Engineer: The target is L-rhamnose mutarotase from Alphaproteobacteria: MSNAMPAPTTRHVLLLDIHPDDANVSAYRDWHRAGGPPEAITRSIRQSGIVSLEIWHMFDRLAMVMETAPGFSFEAKAAADAADPDVQAWEALMDQFQRRLPSAPTDTKWVRAQRIYSLDDQP

The starting minibinder is: MTDEEIEAHLQQIEKALDVLEALVAGGVNTKGVQFMIEFTFRRFADFVAENGAEDYPLAIRMRKAFNELRAQ

The predicted pose of the binder on its target:
Amino acid sequence: MSNAMPAPTTRHVLLLDIHPDDANVSAYRDWHRAGGPPEAITRSIRQSGIVSLEIWHMFDRLAMVMETAPGFSFEAKAAADAADPDVQAWEALMDQFQRRLPSAPTDTKWVRAQRIYSLDDQP
Amino acid sequence: MTDEEIEAHLQQIEKALDVLEALVAGGVNTKGVQFMIEFTFRRFADFVAENGAEDYPLAIRMRKAFNELRAQ
């Protein structure tokens, strides 16, 4: 049984801005250090089928890079989040740091980026 | 840090305090919200101590508000 191949994952890249002043960036980074997010947030992420999630920061831009197991659904994650008071409270706190991208739909924070190049697609 | 920079950091922490107060006032006081309150208070207290900001009027008001919030 030890020779089973791991299930394939899908990579997603999402973008969001952050207010770039030092006080805001400092607080945002502190909330995301080990032990910063409440346990319920990490549990919600893992239960949704997200197997890896990183947030990267430069200037006024955030990039989320996540990998998902088969069966993951953005729509299902959104519905679970909407029903989870801990997630909603965390998102209310995160809203104070974050700034929507200029062209993002009004009901969206993290905007999914489109992959336009893969080395694996090249001859 | 200048007085203006200290005040800006306190104001950023106050925004978190305001969100947490609104959540508790609205009846949302889960274990996750309690954790976020404690995290925010520790961040506030550490910042005030590190910068000698105990006597700033905003810091005095925020400490009182944190004490009341944390007593719930």
């Amino acid at each position: 049984m030890s020779n089973a191949m791991p299930a394939p994952t899908t990579r997603h890249v999402l973008l969001l801005d952050i207010h770039p002043d030092d006080a805001n960036v400092s607080a945002y980074r502190d909330w995301h250090r080990a032990g910063g997010p409440p346990e319920a947030i990490t549990r919600s992420i893992r239960q949704s089928g997200i197997v890896s999630l990183e947030i990267w920061h430069m200037f006024d831009r955030l990039a989320m890079v996540m990998e998902t197991a088969p069966g993951f659904s953005f729509e299902a994650k959104a519905a679970a989040d909407a029903a989870d008071p801990d997630v909603q409270a965390w998102e209310a706190l995160m809203d104070q740091f974050q700034r929507r991208l200029p062209s993002a739909p009004t009901d969206t924070k993290w905007v999914r980026a489109q992959r336009i190049y893969s080395l694996d697609d090249q001859p | 840090m200048t007085d203006e920079e200290i005040e800006a950091h306190l104001q950023q922490i106050e925004k978190a305090l305001d969100v947490l107060e609104a959540l508790v006032a609205g009846g949302v006081n889960t274990k996750g919200v309690q954790f976020m309150i404690e995290f925010t208070f520790r961040r506030f207290a550490d910042f005030v101590a590190e910068n000698g900001a105990e006597d700033y009027p905003l810091a005095i008001r925020m400490r009182k508000a944190f004490n009341e919030l944390r007593a719930q």

Analyst: All structures and binding effects here are model predictions, so experiments might show otherwise.

Engineer: Binder F35, in helix 2, rests against target P38. F35Y: keep or toss?

Analyst: Keep; predicted binding improves. Tyrosine contacts target loop residues G36, P37 and P38, and its hydroxyl hydrogen-bonds to the backbone of G35 and G36, which probably helps here. F35Y joins the working design.

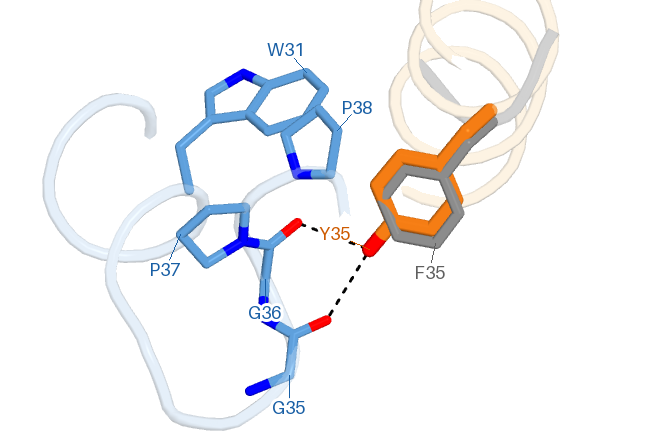
F35Y, with the old side chain gray, the new one orange, and target W31 and G35 through P38 blue. Throughout, dashed lines are the polar contacts of just the one model drawn; only those that persist from model to model count as bonds in the text.

Engineer: The backbone of binder G32, in helix 2, hydrogen-bonds to target D86. Is G32K at least as good as the working design?

Analyst: No, it is predicted to fall far short. The binder sits differently, with lysine against target W31. The long side chain may not fit the original arrangement.

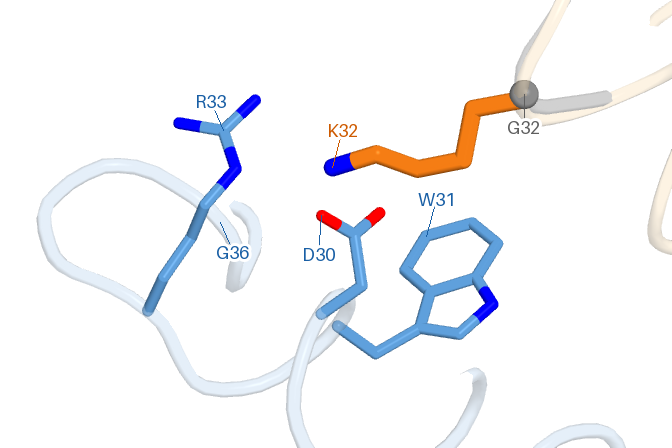
G32K near target D30 and W31, with the old binder overlaid on the new pose.

Engineer: Binder R43, in helix 2, salt-bridges target D30, hydrogen-bonds to S26 and touches A27. Does R43L raise, lower or preserve binding?

Analyst: It sharply lowers predicted binding. Leucine lies against target D30 and W31 but can form neither polar interaction, a likely cause.

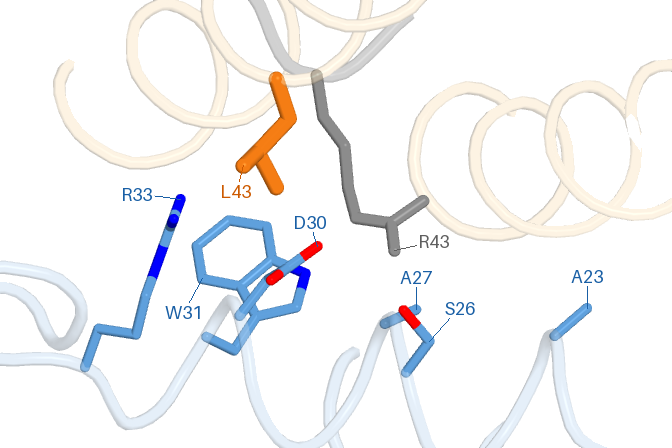
R43L beside target S26, A27, D30 and W31.

Engineer: What consequence does G32R have, replacing the glycine bonded to target D86?

Analyst: Modelled binding becomes much weaker. The binder shifts, and arginine salt-bridges target D30, touches W31 and hydrogen-bonds to the G36 backbone, close to the like-charged R33. Again, a long cation seems incompatible with the original fit.

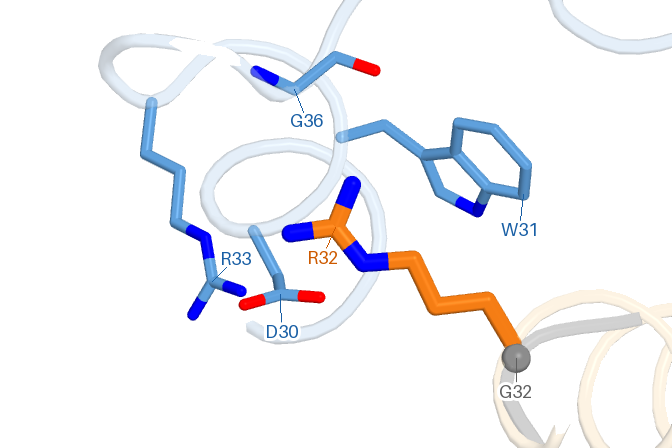
G32R near target D30, W31, R33 and G36, with the old binder overlaid on the new pose.

Engineer: Binder V19, in helix 1, sits against target A92 and Q96. V19K: keep or toss?

Analyst: Toss; predicted binding worsens greatly, and no reliable bound arrangement emerges. Partly burying a charge against the target helix may be costly.

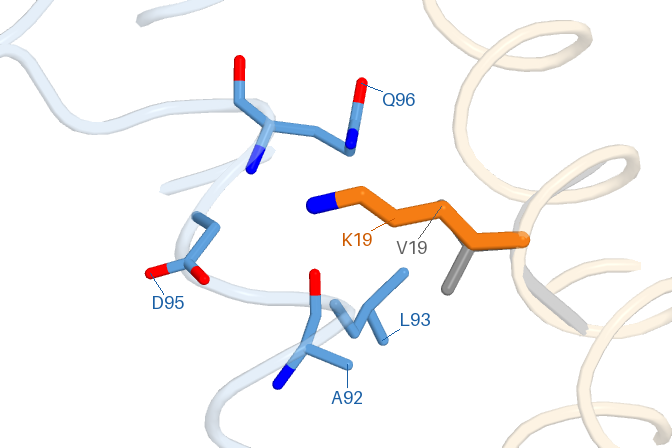
V19K overlaid on the earlier pose, near target A92, L93 and Q96.

Engineer: Binder H9 touches target A23, binder V19 meets target A92 and Q96, and binder F39 and R43 both contact target D30. Do H9W, V19F, F39E and R43N together at least match the working design?

Analyst: No, computed binding is far weaker, with the binder's placement uncertain. Adding an acid near target D30 while removing its salt bridge could hurt, but no single mutation can be blamed.

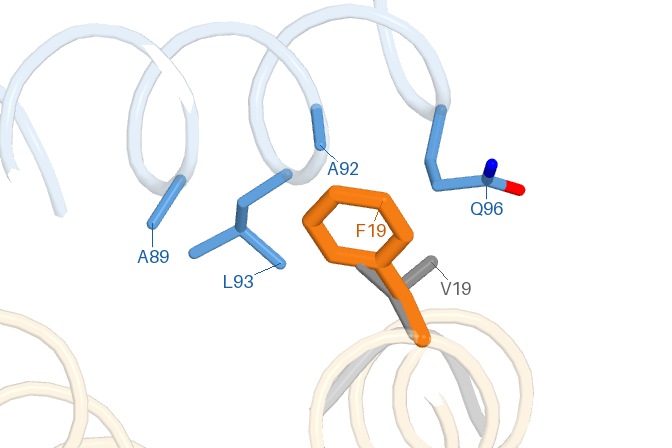
V19F overlaid on the earlier pose, near target A89, A92, L93 and Q96.

Engineer: Binder V33, in helix 2, only grazes target D86 and A89. Does V33K raise, lower or preserve binding?

Analyst: It lowers predicted binding severely, leaving no dependable pose. Valine's sparse contacts don't explain so large a loss.

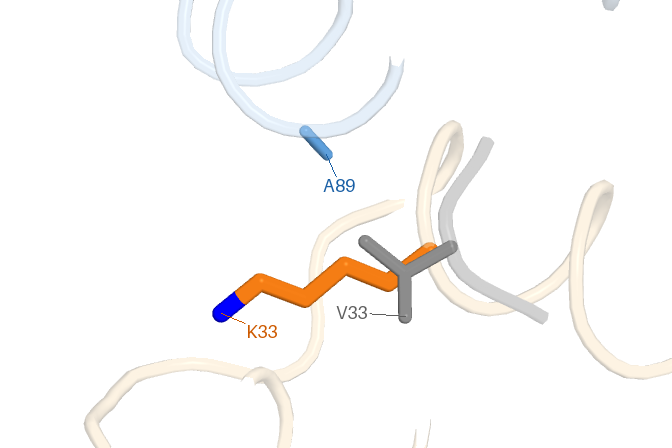
V33K beside target A89.

Engineer: Binder M36, in helix 2, nestles among target W31, P38, A89, W90 and L93. What does M36L do to binding?

Analyst: It is expected to weaken. Leucine keeps those neighbours, but binder Y35 stops resting against target G36. Flexible, unbranched methionine may fit this hydrophobic pocket better.

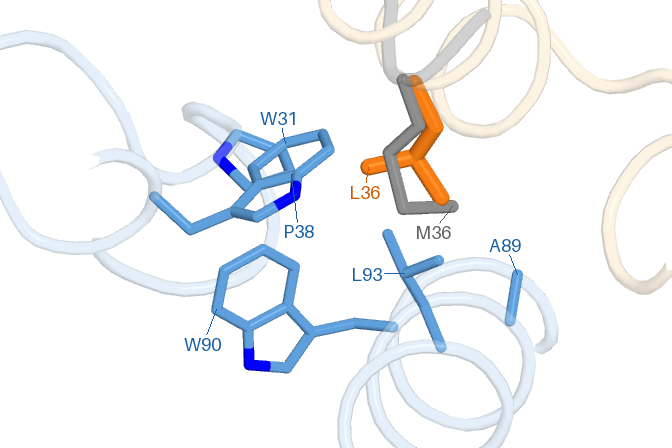
M36L among target W31, P38, A89, W90 and L93.

Engineer: Binder F39, in helix 2, lies against target D30, W31 and G36. F39V: keep or toss?

Analyst: Either; predicted binding is about the same. Valine touches only target W31, suggesting the ring is dispensable. The working design retains F39.

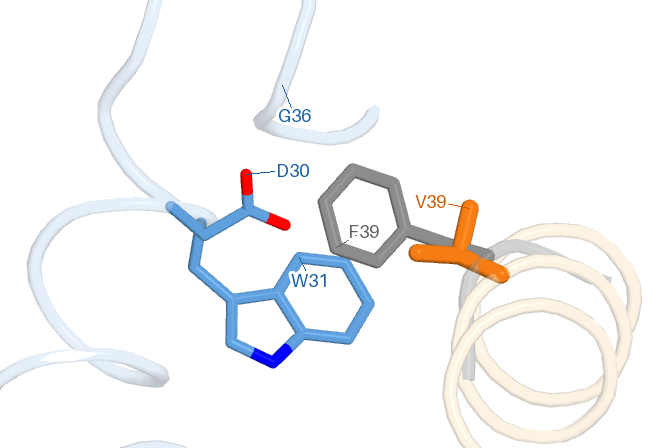
F39V beside target D30, W31 and G36.

Engineer: Binder M36 occupies the pocket around target W31, W90 and L93. Does M36Y clear the bar set by the working design?

Analyst: No, this candidate falls far short in the predictions and has no trustworthy placement. A rigid ring with a polar tip is probably more than the pocket can accommodate.

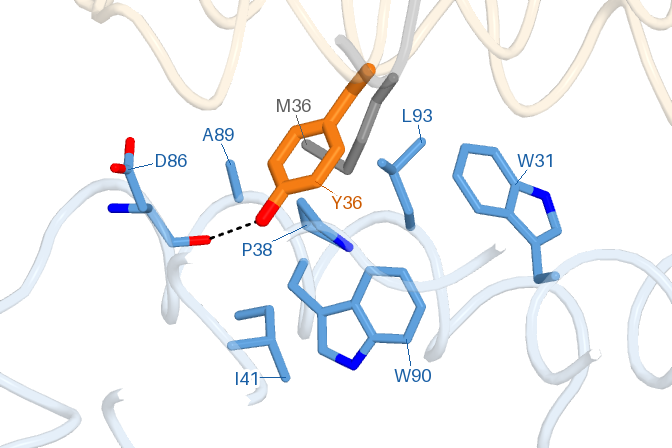
M36Y among target W31, P38, A89, W90 and L93.

Engineer: Binder G32 offers target D86 a backbone hydrogen bond. Does G32T raise, lower or preserve binding?

Analyst: It raises predicted binding. Threonine hydrogen-bonds to target D86 and fits against both D86 and P38, though binder T30 loses contact with target P85. Threonine seems compact enough to fit where lysine and arginine displaced the binder. G32T is carried forward.

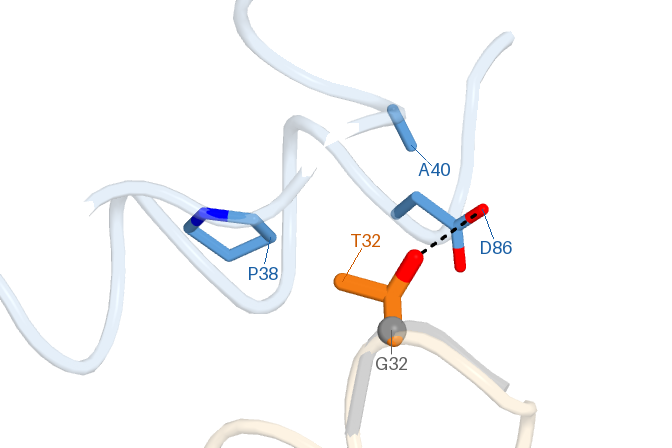
G32T beside target P38, A40 and D86.

Engineer: In binder helix 1, K15 grazes target Q96, A16 grazes target L93, and D18 has no lasting contact. Binder F39 meets target D30, W31, R33 and G36. What consequence do K15R, A16E, D18E and F39R have together?

Analyst: Modelled binding becomes stronger. Binder E16 hydrogen-bonds to target W31 and lies against L93 and F97. Binder R39 salt-bridges target D30, hydrogen-bonds to its backbone and touches W31 and G36, though the positive R33 is nearby. Binder R15 makes only marginal contact, and E18 none that persists. That suggests E16 or R39 is helping, but neither is tested alone. All four enter the working design.

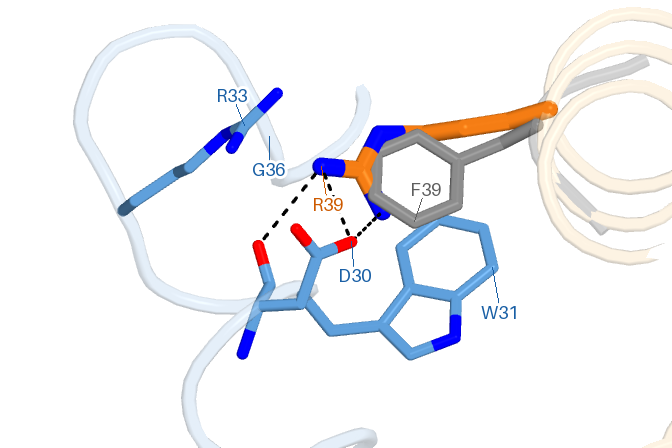
F39R beside target D30, W31, R33 and G36.

Engineer: Binder Y35 hydrogen-bonds to the backbone of target G35 and G36. Y35F: keep or toss?

Analyst: Either; computed binding is essentially unaffected. Phenylalanine loses those bonds but rests on target G36, P37 and P38. The hydroxyl seems to matter less now, perhaps because the newer contacts steady the interface. Y35 stays.

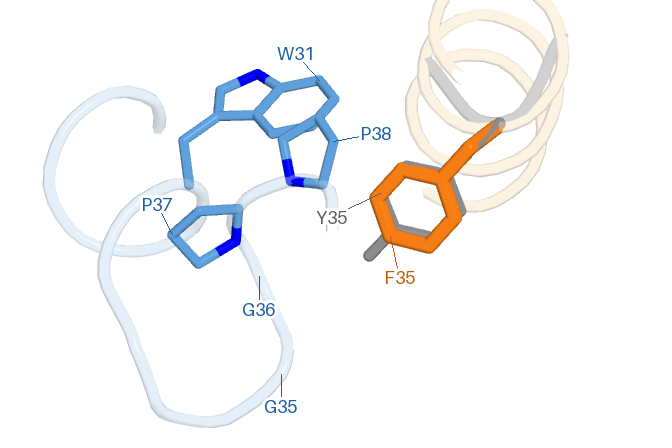
Y35F beside target W31 and G35 through P38.

Engineer: Binder R43 now only brushes target A27, D30 and W31. Is R43K at least as good as the working design?

Analyst: Yes, it roughly matches it in predicted binding. Lysine skims target A27 and W31. With binder R39 bridging to target D30, position 43 may matter less, although this mutation also preserves its charge. R43 stays.

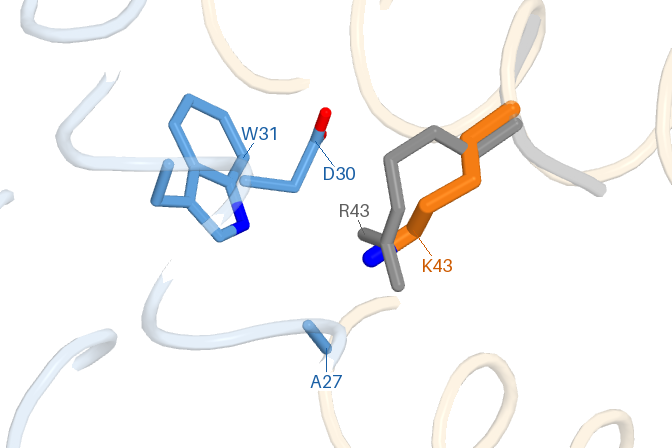
R43K near target A27, D30 and W31.

Engineer: Binder V19 rests against target A92, L93 and Q96. Does V19W raise, lower or preserve binding?

Analyst: It lowers modelled binding. Tryptophan touches the same residues, but binder M36 loses contact with target L93. The extra bulk may disturb the neighbouring pocket.

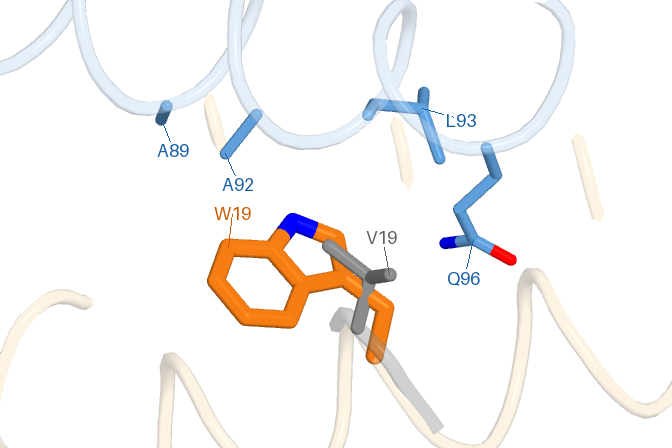
V19W beside target A89, A92, L93 and Q96.

Engineer: Binder H9 touches target A23, binder T32 hydrogen-bonds to target D86, and binder R39 salt-bridges target D30. Binder A59, in helix 3, has no lasting target contact. What do H9Y, T32G, R39F and A59V together do to binding?

Analyst: Predicted binding becomes weaker. Binder Y9 touches target A23 and A27 and hydrogen-bonds to D30, while binder V59 stays off the interface. Glycine keeps only a backbone bond to target D86, and phenylalanine contacts target D30 without a salt bridge. Those losses plausibly outweigh the added contacts, though the four effects can't be separated.

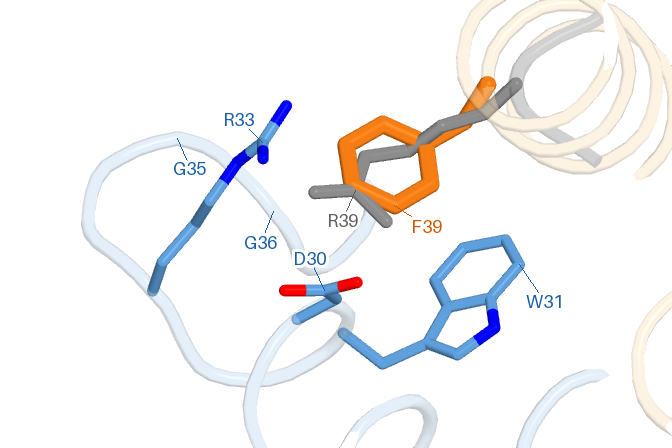
R39F beside target D30, W31, R33 and G36.

Engineer: Binder E14, in helix 1, and V48, in helix 2, lack persistent target contacts. Binder V19 meets target A92, L93 and Q96, and binder R39 pairs with target D30. E14A, V19I, R39K and V48I together: keep or toss?

Analyst: Either; expected binding is about the same. Binder K39 retains the salt bridge, I19 still covers target A92 and L93, and binder A14 and I48 remain off the interface. Similar chemistry at the contact positions probably explains this. The working design is unchanged.

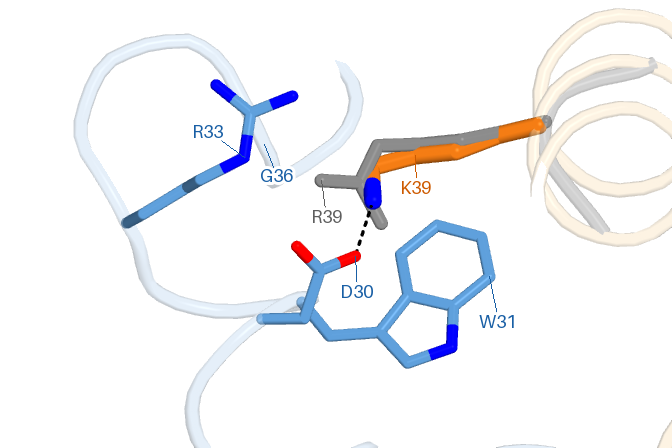
R39K beside target D30, W31, R33 and G36.

Engineer: Which candidate is best overall?

Analyst: The one carrying K15R, A16E, D18E, G32T, F35Y and F39R, which has a confidently modelled interface and far better predicted binding than the start: MTDEEIEAHLQQIERELEVLEALVAGGVNTKTVQYMIERTFRRFADFVAENGAEDYPLAIRMRKAFNELRAQ

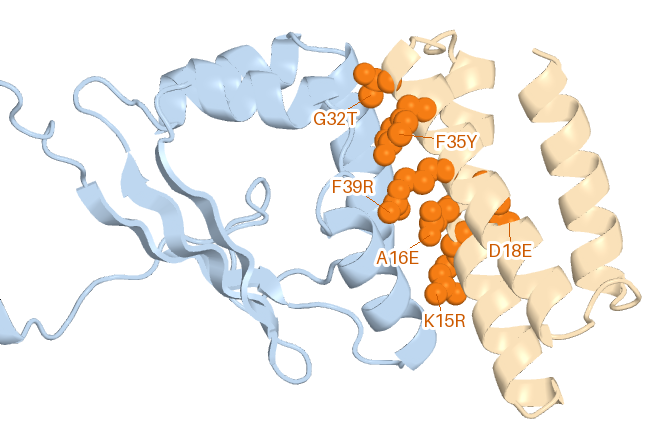
The final complex, with the target pale blue, the binder pale orange, and side chains that differ from the start as orange spheres.

Engineer: What does this target want from a binder?

Analyst: The predictions favor methionine at binder position 36, in the pocket formed by target W31, P38, A89, W90 and L93. Around it, they favor a small hydrogen-bonding threonine at 32 facing target D86, an aromatic ring at 35 against the target loop, and a modest aliphatic side chain at 19. Tyrosine's hydroxyl at 35 helps early but appears optional later.

Target D30 seems to want a positive partner, supplied by binder R43 or by arginine or lysine at 39. Glutamate at 16, reaching target W31, is supported only as part of a group.

The predictions argue against long cations at binder position 32, lysine at 19 or 33, tryptophan at 19, leucine or tyrosine at 36, and leaving target D30 without a salt bridge.